# Side-chain replacements in a minibinder against Acb1

The target is the anti-CBASS protein Acb1 from Hyphomicrobiales, possibly a single domain of it.

Target sequence: MFVSRSLLNPDDLLGWAQGEGFQRPIRASALHVTIALSREPLPWREIPACDGHLSVPRGRRRLVHQFGGVAVLIFGCRKLRQRHAQFRRHGAKWEHPTYQPHVAFAIDDDRDLSLVRPYAGPLLFGPEAFKEPFESYCRPLSAADFHS

Starting minibinder sequence: SAKEAFEAFVLLELAIPLYFETDDPKEKAEYKKMDNENYDKMVELSKNANGKAFFDKVLFGKAADDDDDD

Structure prediction before any mutation:
């Protein structure tokens, strides 16, 4: 299970990225924030998707950083952290040691990002989408899962 | 390291929307492979990672979650 919110104002972020000289933007429709993922099965009926929008107002304490040739905008949002924690309490096996909200926005593996001023405008996120990315994304249930 | 674990994480989660956006079966297979391989890397690298300490150092006391006024 992959839980995300799509960015509803991608042109604002990508317009900023173009102005900063990023040459290889990620497609607007792929701009998102990840809330949770788990390869362990989740009780979907107990964790209904949020069908509202999430607005993150303009912020001054964001960071642009490169990870594995991907430029990301790192930002803060208490609602996202709290929602992520709710998924963790319901059994999402989040294998990464922390949760830090971010949006991957460009491929850029040769650039010094230390001088880039982060996008400071609003981040408008759509409703939560629950997706099974591909068949068998979650591990198959085994006899051990039934005969505890 | 925590940095390398997060690098793998960024790649695995980027593969998911790209997988859904393409209709080309070859591209879907590539994104599925990208997600699976980086998930395995992320899991292995995370066993000895202190991700909180890494992000505290990168942010250097910049409270990234203090700009949420909604």
């Amino acid at each position: 299970m992959f839980v995300s919110r799509s960015l509803l104002n991608p042109d604002d972020l990508l317009g900023w990225a173009q102005g900063e000289g990023f040459q290889r933007p990620i497609r607007a429709s792929a701009l998102h924030v990840t809330i949770a993922l788990s390869r362990e099965p989740l009780p979907w009926r107990e964790i209904p998707a949020c069908d509202g929008h999430l607005s993150v107002p303009r912020g001054r304490r964001r960071l642009v950083h490169q990870f594995g040739g991907v430029a990301v905008l790192i930002f803060g949002c208490r609602k996202l952290r709290q929602r992520h924690a709710q998924f963790r309490r319901h059994g999402a096996k989040w294998e990464h040691p922390t949760y830090q909200p971010h949006v991957a926005f460009a491929i850029d593996d040769d650039r010094d990002l230390s001088l880039v001023r982060p996008y400071a405008g609003p981040l408008l996120f759509g409703p939560e989408a629950f997706k099974e990315p591909f068949e068998s994304y979650c591990r198959p249930l085994s006899a051990a899962d039934f005969h505890s | 390291s925590a940095k390398e674990a997060f690098e793998a994480f960024v790649l695995l989660e980027l593969a998911i929307p790209l997988y859904f956006e393409t209709d080309d079966p070859k591209e879907k297979a590539e994104y599925k492979k990208m997600d699976n391989e980086n998930y395995d890397k992320m899991v292995e690298l995370s066993k000895n990672a202190n991700g909180k300490a890494f992000f505290d150092k990168v942010l250097f006391g910049k409270a990234a979650d203090d700009d949420d006024d909604d």

All structures here are computed, and every effect on binding is an estimate drawn from them, with no experimental test.

## 1. Binder positions 11, 16, 39 and 52

With alanine in place of Leu11, leucine in place of Ile16, phenylalanine in place of Tyr39 and glutamate in place of Lys52, binding would probably be compromised. Leu16 adds target Leu37, but Ala11 and binder Leu14 lose touch with target Val70. Phe39 keeps its partners. Thinner packing or the missing tyrosine hydroxyl may be responsible. The starting design remains the reference, the best so far and the parent of the next mutant.

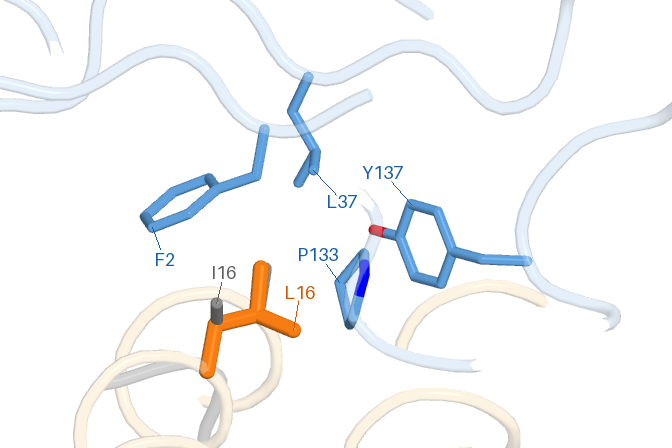
Leucine in place of Ile16, with the old side chain gray, the new one orange and target Phe2, Leu37 and Pro133 blue. Throughout, dashed lines are the polar contacts of just the one model drawn; a bond that most other predictions lack is treated as absent in the text.

## 2. Binder positions 39 and 68

Due to leucine in place of Tyr39 and glutamate in place of Asp68, the predicted interaction is undermined. Leu39 no longer reaches target Glu95, and binder Asp35 loses its salt bridge to target Arg39. These losses plausibly outweigh the new hydrogen bond from Glu68 to the backbone of target Arg78.

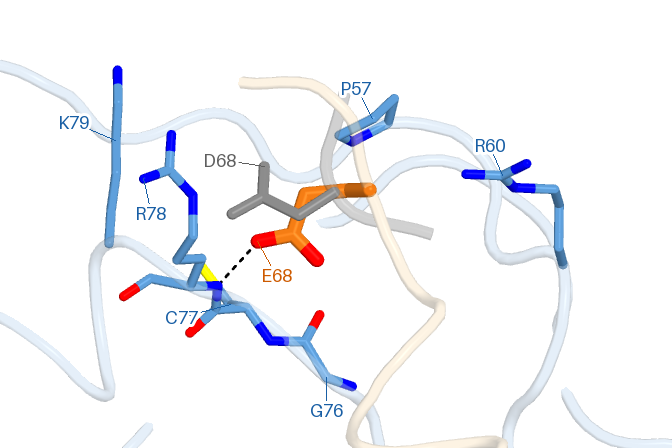
Glutamate in place of Asp68, with target Cys77 and Arg78.

## 3. Binder positions 3 and 67

The net prediction for glutamine in place of Lys3 and leucine in place of Asp67: binding unaffected. Leu67 lies against target Arg61 and Phe75 and forms a main-chain hydrogen bond with Gly76, while Gln3 gives up a marginal contact. Extra attachment through the binder's tail appears to add little, and the reference stands.

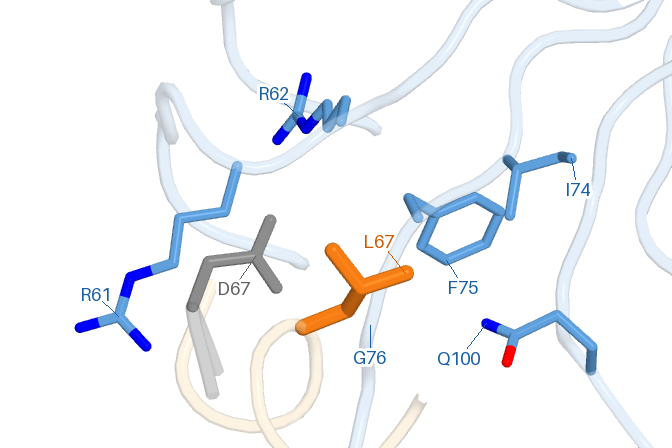
Leucine in place of Asp67, with target Arg61, Phe75 and Gly76 and the old binder overlaid on the new pose.

## 4. Binder positions 3, 5, 13 and 62

If the binder had serine in place of Lys3, isoleucine in place of Ala5, aspartate in place of Glu13 and glutamine in place of Lys62, binding would probably suffer. Asp13 preserves the hydrogen bonds to target Thr34 and His102. Ile5 meets target His96, while binder Met42 loses that contact. No single replacement can be blamed.

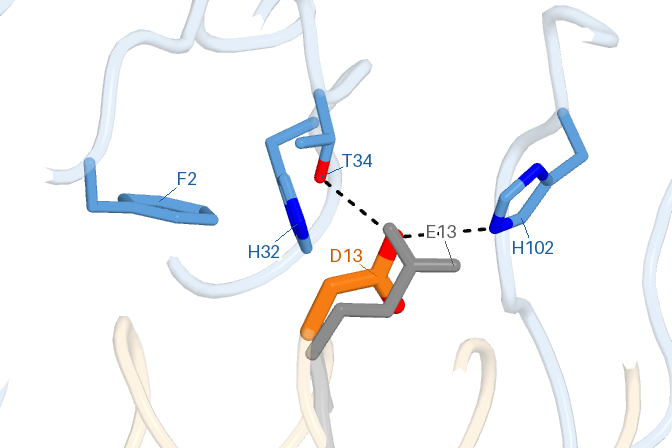
Aspartate in place of Glu13, with target His32, Thr34 and His102.

## 5. Binder positions 11 and 32

With phenylalanine in place of Leu11 and arginine in place of Lys32, the modelled interaction is undisturbed. The larger Phe11 covers target Gly68 and Val70, which leucine only grazes, but Arg32 leaves target Phe134. Gain and loss may cancel, and neither replacement is kept.

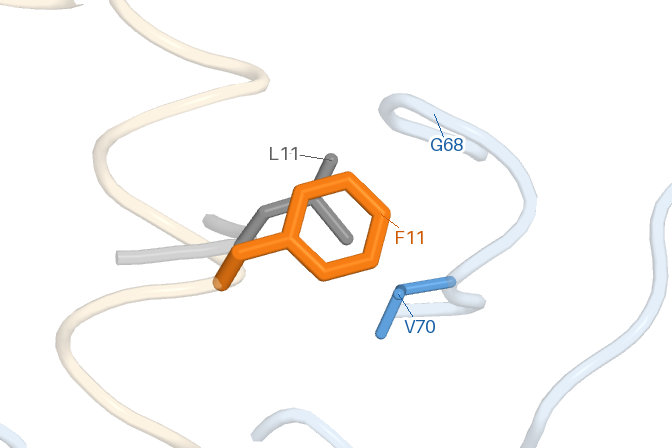
Phenylalanine in place of Leu11, with target Gly68 and Val70.

## 6. Binder positions 17 and 21

The prediction for tyrosine in place of Pro17 and arginine in place of Glu21: poorer binding. Tyr17 reaches further, touching target Phe2 and hydrogen bonding to Ser6 and the Ser29 backbone. Arg21, however, forfeits the glutamate's packing and hydrogen bonds at target Ser29 and Ala30. This patch may not accommodate both bulky side chains.

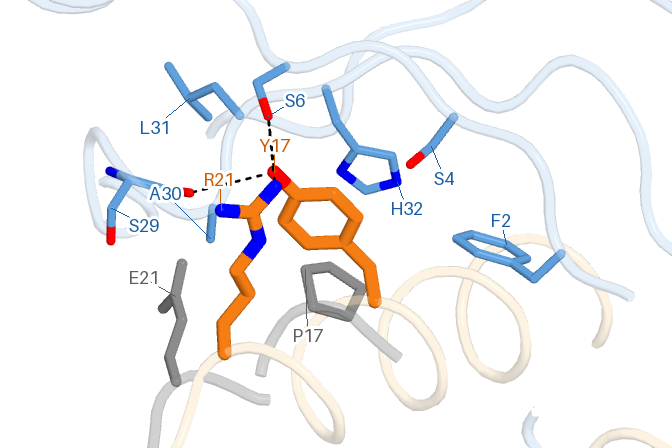
Tyrosine in place of Pro17 and arginine in place of Glu21, with target Ser6, Ser29 and Ala30.

## 7. Binder positions 10 and 52

With histidine in place of Val10 and arginine in place of Lys52, binding would probably be severely compromised. The mutant cannot be placed reliably on the target, so its contacts are unknown. In the reference, Val10 nestles among target Phe67, Val70 and Val72, whereas Lys52 is peripheral. A larger, polar ring in that hydrophobic patch is the likelier cause.

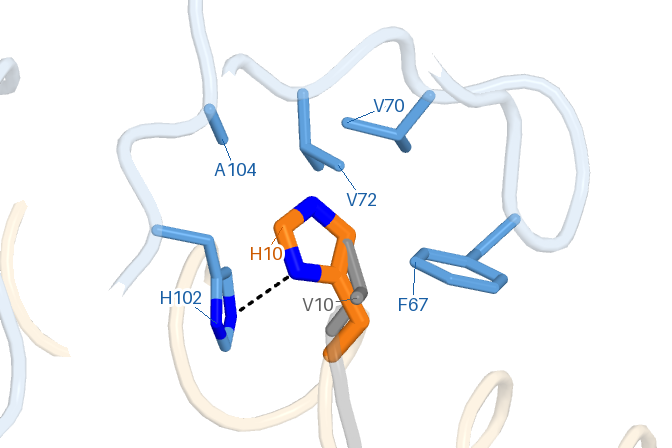
Histidine in place of Val10, with target Phe67, Val70 and Val72.

## 8. Binder positions 39 and 70

Due to glutamine in place of Tyr39 and threonine in place of Asp70, the computed interaction is greatly undermined. Gln39 hydrogen bonds to target Arg39, but both it and binder Val43 lose target Glu95. Position 70 stays marginal. Every mutant lacking Tyr39 has fared worse, suggesting that its ring and hydroxyl matter, although none changes it alone.

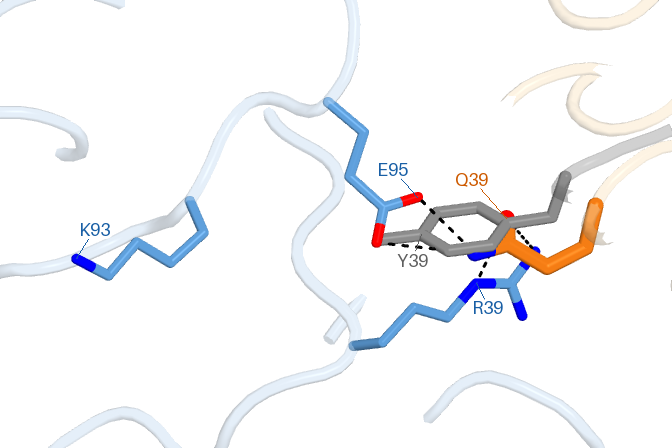
Glutamine in place of Tyr39, with target Arg39 and Glu95.

## 9. Binder positions 17 and 21

The expected result of valine in place of Pro17 and leucine in place of Glu21: improved binding. Val17 retains target Ala30 and His32 and adds Phe2. Leu21 still rests on target Ser29 and Ala30, without the former hydrogen bonds. Moderate nonpolar side chains seem to suit this patch, and removing proline may regularize the first helix. This mutant becomes the reference.

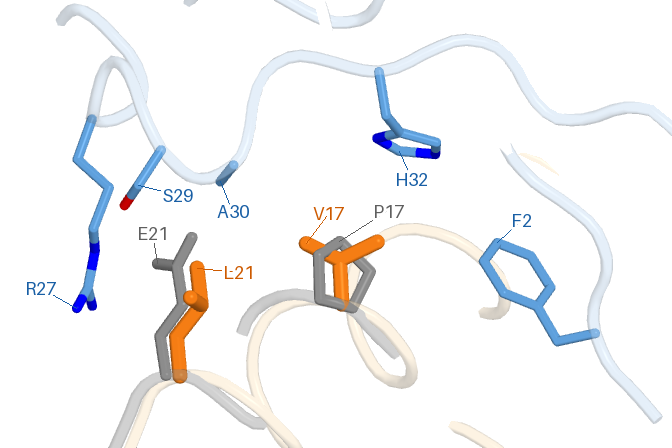
Valine in place of Pro17 and leucine in place of Glu21, with target Phe2, Ser29, Ala30 and His32.

## 10. Binder positions 13 and 35

If the reference had aspartate in place of Glu13 and alanine in place of Asp35, binding would probably improve. The shorter Asp13 hydrogen bonds to target His32 and Thr34 instead of Thr34 and His102. Ala35 keeps target Phe134 but gives up the salt bridge to Arg39. Binder Phe9 and Leu12 gain target Leu37, perhaps reflecting a closer fit. Since Asp13 also occurs in the poorer mutant 4, any benefit from it may depend on context. Both replacements are carried forward.

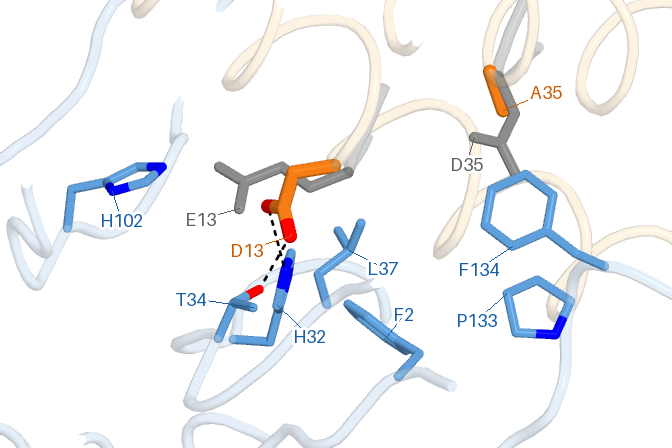
Aspartate in place of Glu13 and alanine in place of Asp35, with target His32, Thr34 and Phe134.

## 11. Binder positions 18 and 66

With phenylalanine in place of Leu18 and alanine in place of Asp66, the predicted interaction is undisturbed. Phe18 makes fuller contact with target Ala30, and position 66 only skims target arginines, whether charged or not. Both sites appear peripheral, and the reference is unchanged.

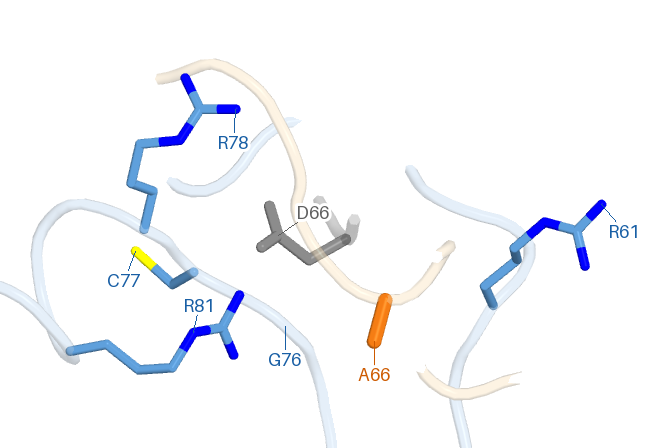
Alanine in place of Asp66, with target Arg61, Arg78 and Arg81.

## 12. Binder positions 58 and 66

The net prediction for leucine in place of Val58 and alanine in place of Asp66: binding unaffected. The longer Leu58 reaches from the third helix to target Leu63 and His65, while Ala66 has no stable partner. The added packing seems insufficient here, and the mutant is set aside.

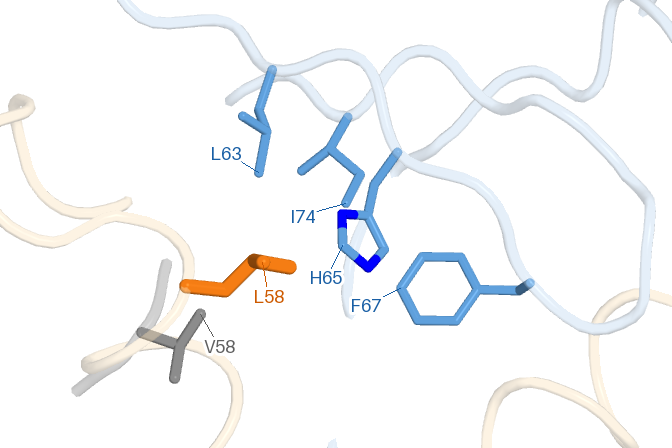
Leucine in place of Val58, with target Leu63 and His65.

## 13. Binder positions 2, 13, 42 and 62

With tyrosine in place of Ala2, glutamate in place of Asp13, serine in place of Met42 and arginine in place of Lys62, binding would probably be little changed. Glu13 bonds again to target Thr34 and His102, and Tyr2 meets target Pro97. Ser42 trades methionine's packing for a hydrogen bond to target His96. Either acid appears workable at position 13, and the reference keeps aspartate.

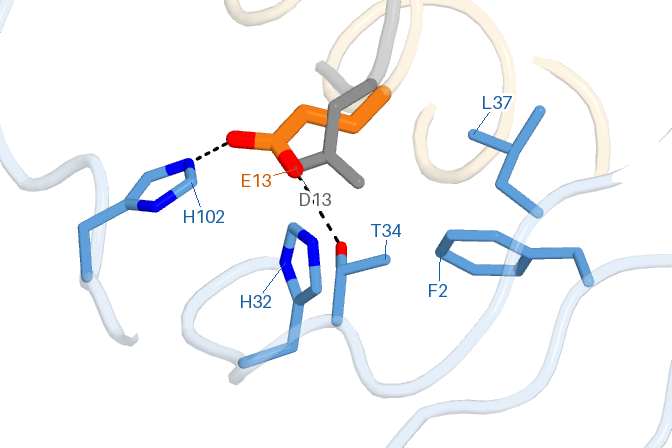
Glutamate in place of Asp13, with target His32, Thr34 and His102.

## 14. Binder positions 2, 17, 62 and 66

Given serine in place of Ala2, alanine in place of Val17, aspartate in place of Lys62 and glutamate in place of Asp66, the modelled interaction is essentially undisturbed. The small Ala17 loses target Phe2, but binder Phe20 picks it up, possibly compensating. The other replaced residues make glancing contacts at most. None is retained.

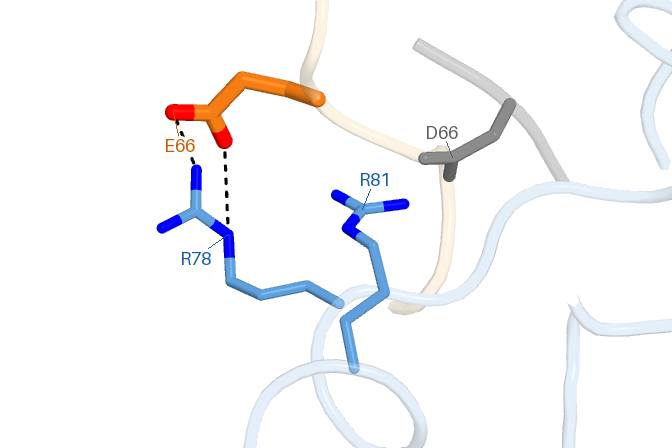
Glutamate in place of Asp66, with target Arg78 and Arg81 and the old binder overlaid on the new pose.

## 15. Binder positions 42 and 67

The expected result of phenylalanine in place of Met42 and glutamate in place of Asp67: poorer binding. Phe42 exchanges target Glu95 for Trp94, while binder Phe6 loses target His96 and binder Tyr39 loses target Glu95. Position 67 remains marginal, so the rigid ring probably fits this target loop less well than flexible methionine.

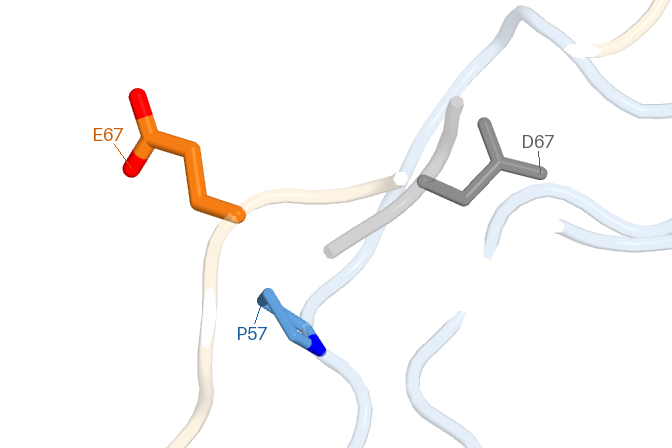
Glutamate in place of Asp67, with target Pro57 and the old binder overlaid on the new pose.

## 16. Binder positions 56 and 65

If the reference had arginine in place of Asp56 and glutamate in place of Asp65, binding would probably be untouched. Position 56 has no lasting target contact with either charge, and Glu65 loses only a faint contact with target Arg61. Neither replacement is adopted.

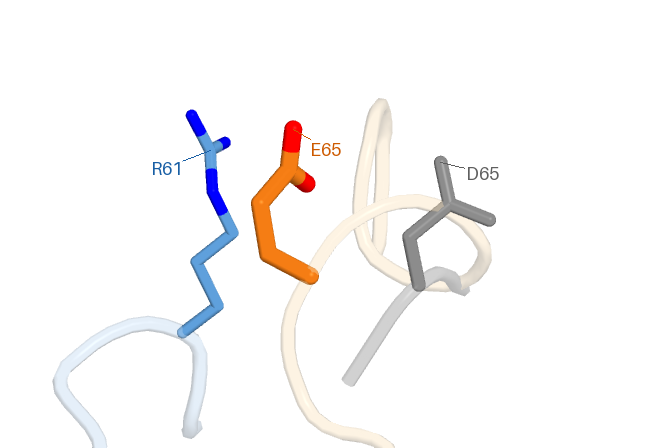
Glutamate in place of Asp65, with target Arg61.

## 17. Binder positions 45, 50, 54 and 58

Due to alanine in place of Leu45, aspartate in place of Asn50, tyrosine in place of Phe54 and leucine in place of Val58, the predicted interaction is reinforced. Tyr54 newly engages target Phe67, and Leu58 engages target Leu63 and His65. Binder Tyr39 and Ser46 gain hydrogen bonds to target Glu95, the latter to its backbone. Ala45 and Asp50 lie outside the interface. Because Leu58 brings no gain in mutant 12, the benefit probably requires the other replacements. All four enter the reference.

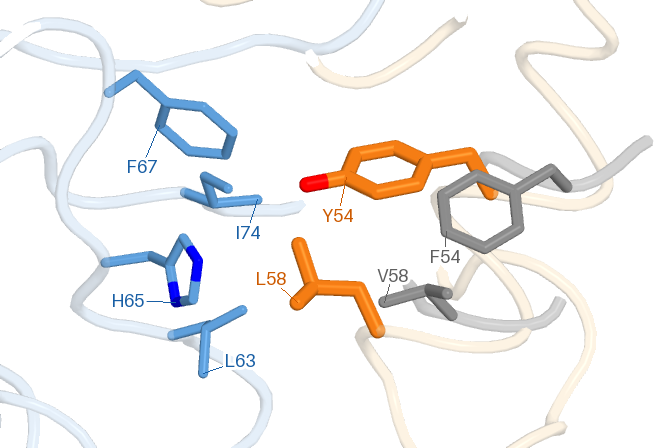
Tyrosine in place of Phe54 and leucine in place of Val58, with target Leu63, His65 and Phe67.

## 18. Binder positions 16 and 20

The prediction for valine in place of Ile16 and methionine in place of Phe20: binding unaffected. The shorter Val16 loses target Leu37, while Met20 keeps target Lys131 and Pro133 and adds Phe2. This surface seems to accept different nonpolar shapes. The reference stands.

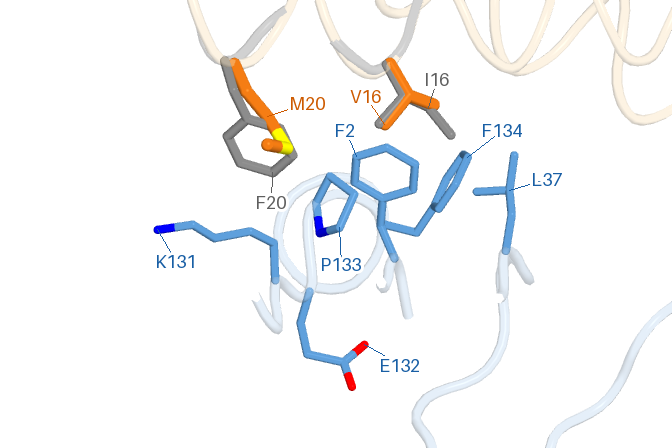
Valine in place of Ile16 and methionine in place of Phe20, with target Phe2, Leu37 and Pro133.

## 19. Binder positions 5 and 10

With threonine in place of Ala5 and phenylalanine in place of Val10, binding would probably be compromised. Thr5 rests on target Pro97, and Phe10 exchanges target Val70 for His102. Binder Phe6 loses both target His102 and its backbone hydrogen bond to target His96, suggesting that the new ring crowds its neighbor.

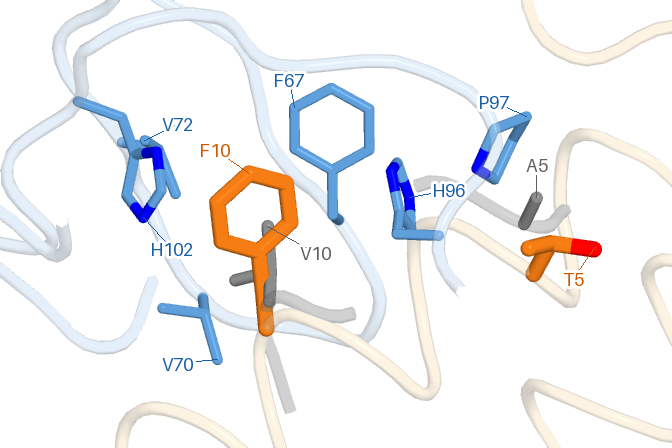
Threonine in place of Ala5 and phenylalanine in place of Val10, with target Phe67, Pro97 and His102.

## The final design and the target's preferences

Mutant 17 is the best design overall and is predicted to bind far better than the start. It accumulates Asp13, Val17, Leu21, Ala35, Ala45, Asp50, Tyr54 and Leu58, and its interface is modelled with confidence.

Final sequence: SAKEAFEAFVLLDLAIVLYFLTDDPKEKAEYKKMANENYDKMVEASKNADGKAYFDKLLFGKAADDDDDD

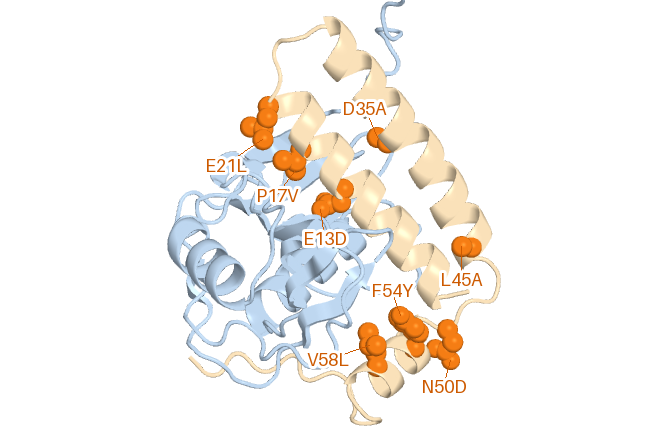
The final complex, with the target pale blue, the binder pale orange and side chains that differ from the start as orange spheres.

The predictions favor a largely nonpolar face on the binder's first helix. Aromatic Phe6 and Phe9 lie against target His96 and His102, and compact Val10 fits target Phe67, Val70 and Val72. Within this face, an acid at position 13 hydrogen bonds to target Thr34 and a nearby histidine. Nonpolar residues at binder positions 16, 17, 20 and 21 cover the surface around target Phe2, Ala30 and Pro133, with some latitude in size.

On the second helix, they favor Tyr39 spanning target Arg39 and Glu95, and methionine at position 42, where serine also appears tolerated. On the third, Tyr54 and Leu58 extend the packing across target Leu63, His65 and Phe67. Added contacts from the acidic tail bring no evident benefit.

The choices to avoid appear to be bulky rings at binder positions 10 and 42, loss of Tyr39, and Tyr17 paired with Arg21. Each of these preferences is inferred from mutants carrying more than one replacement.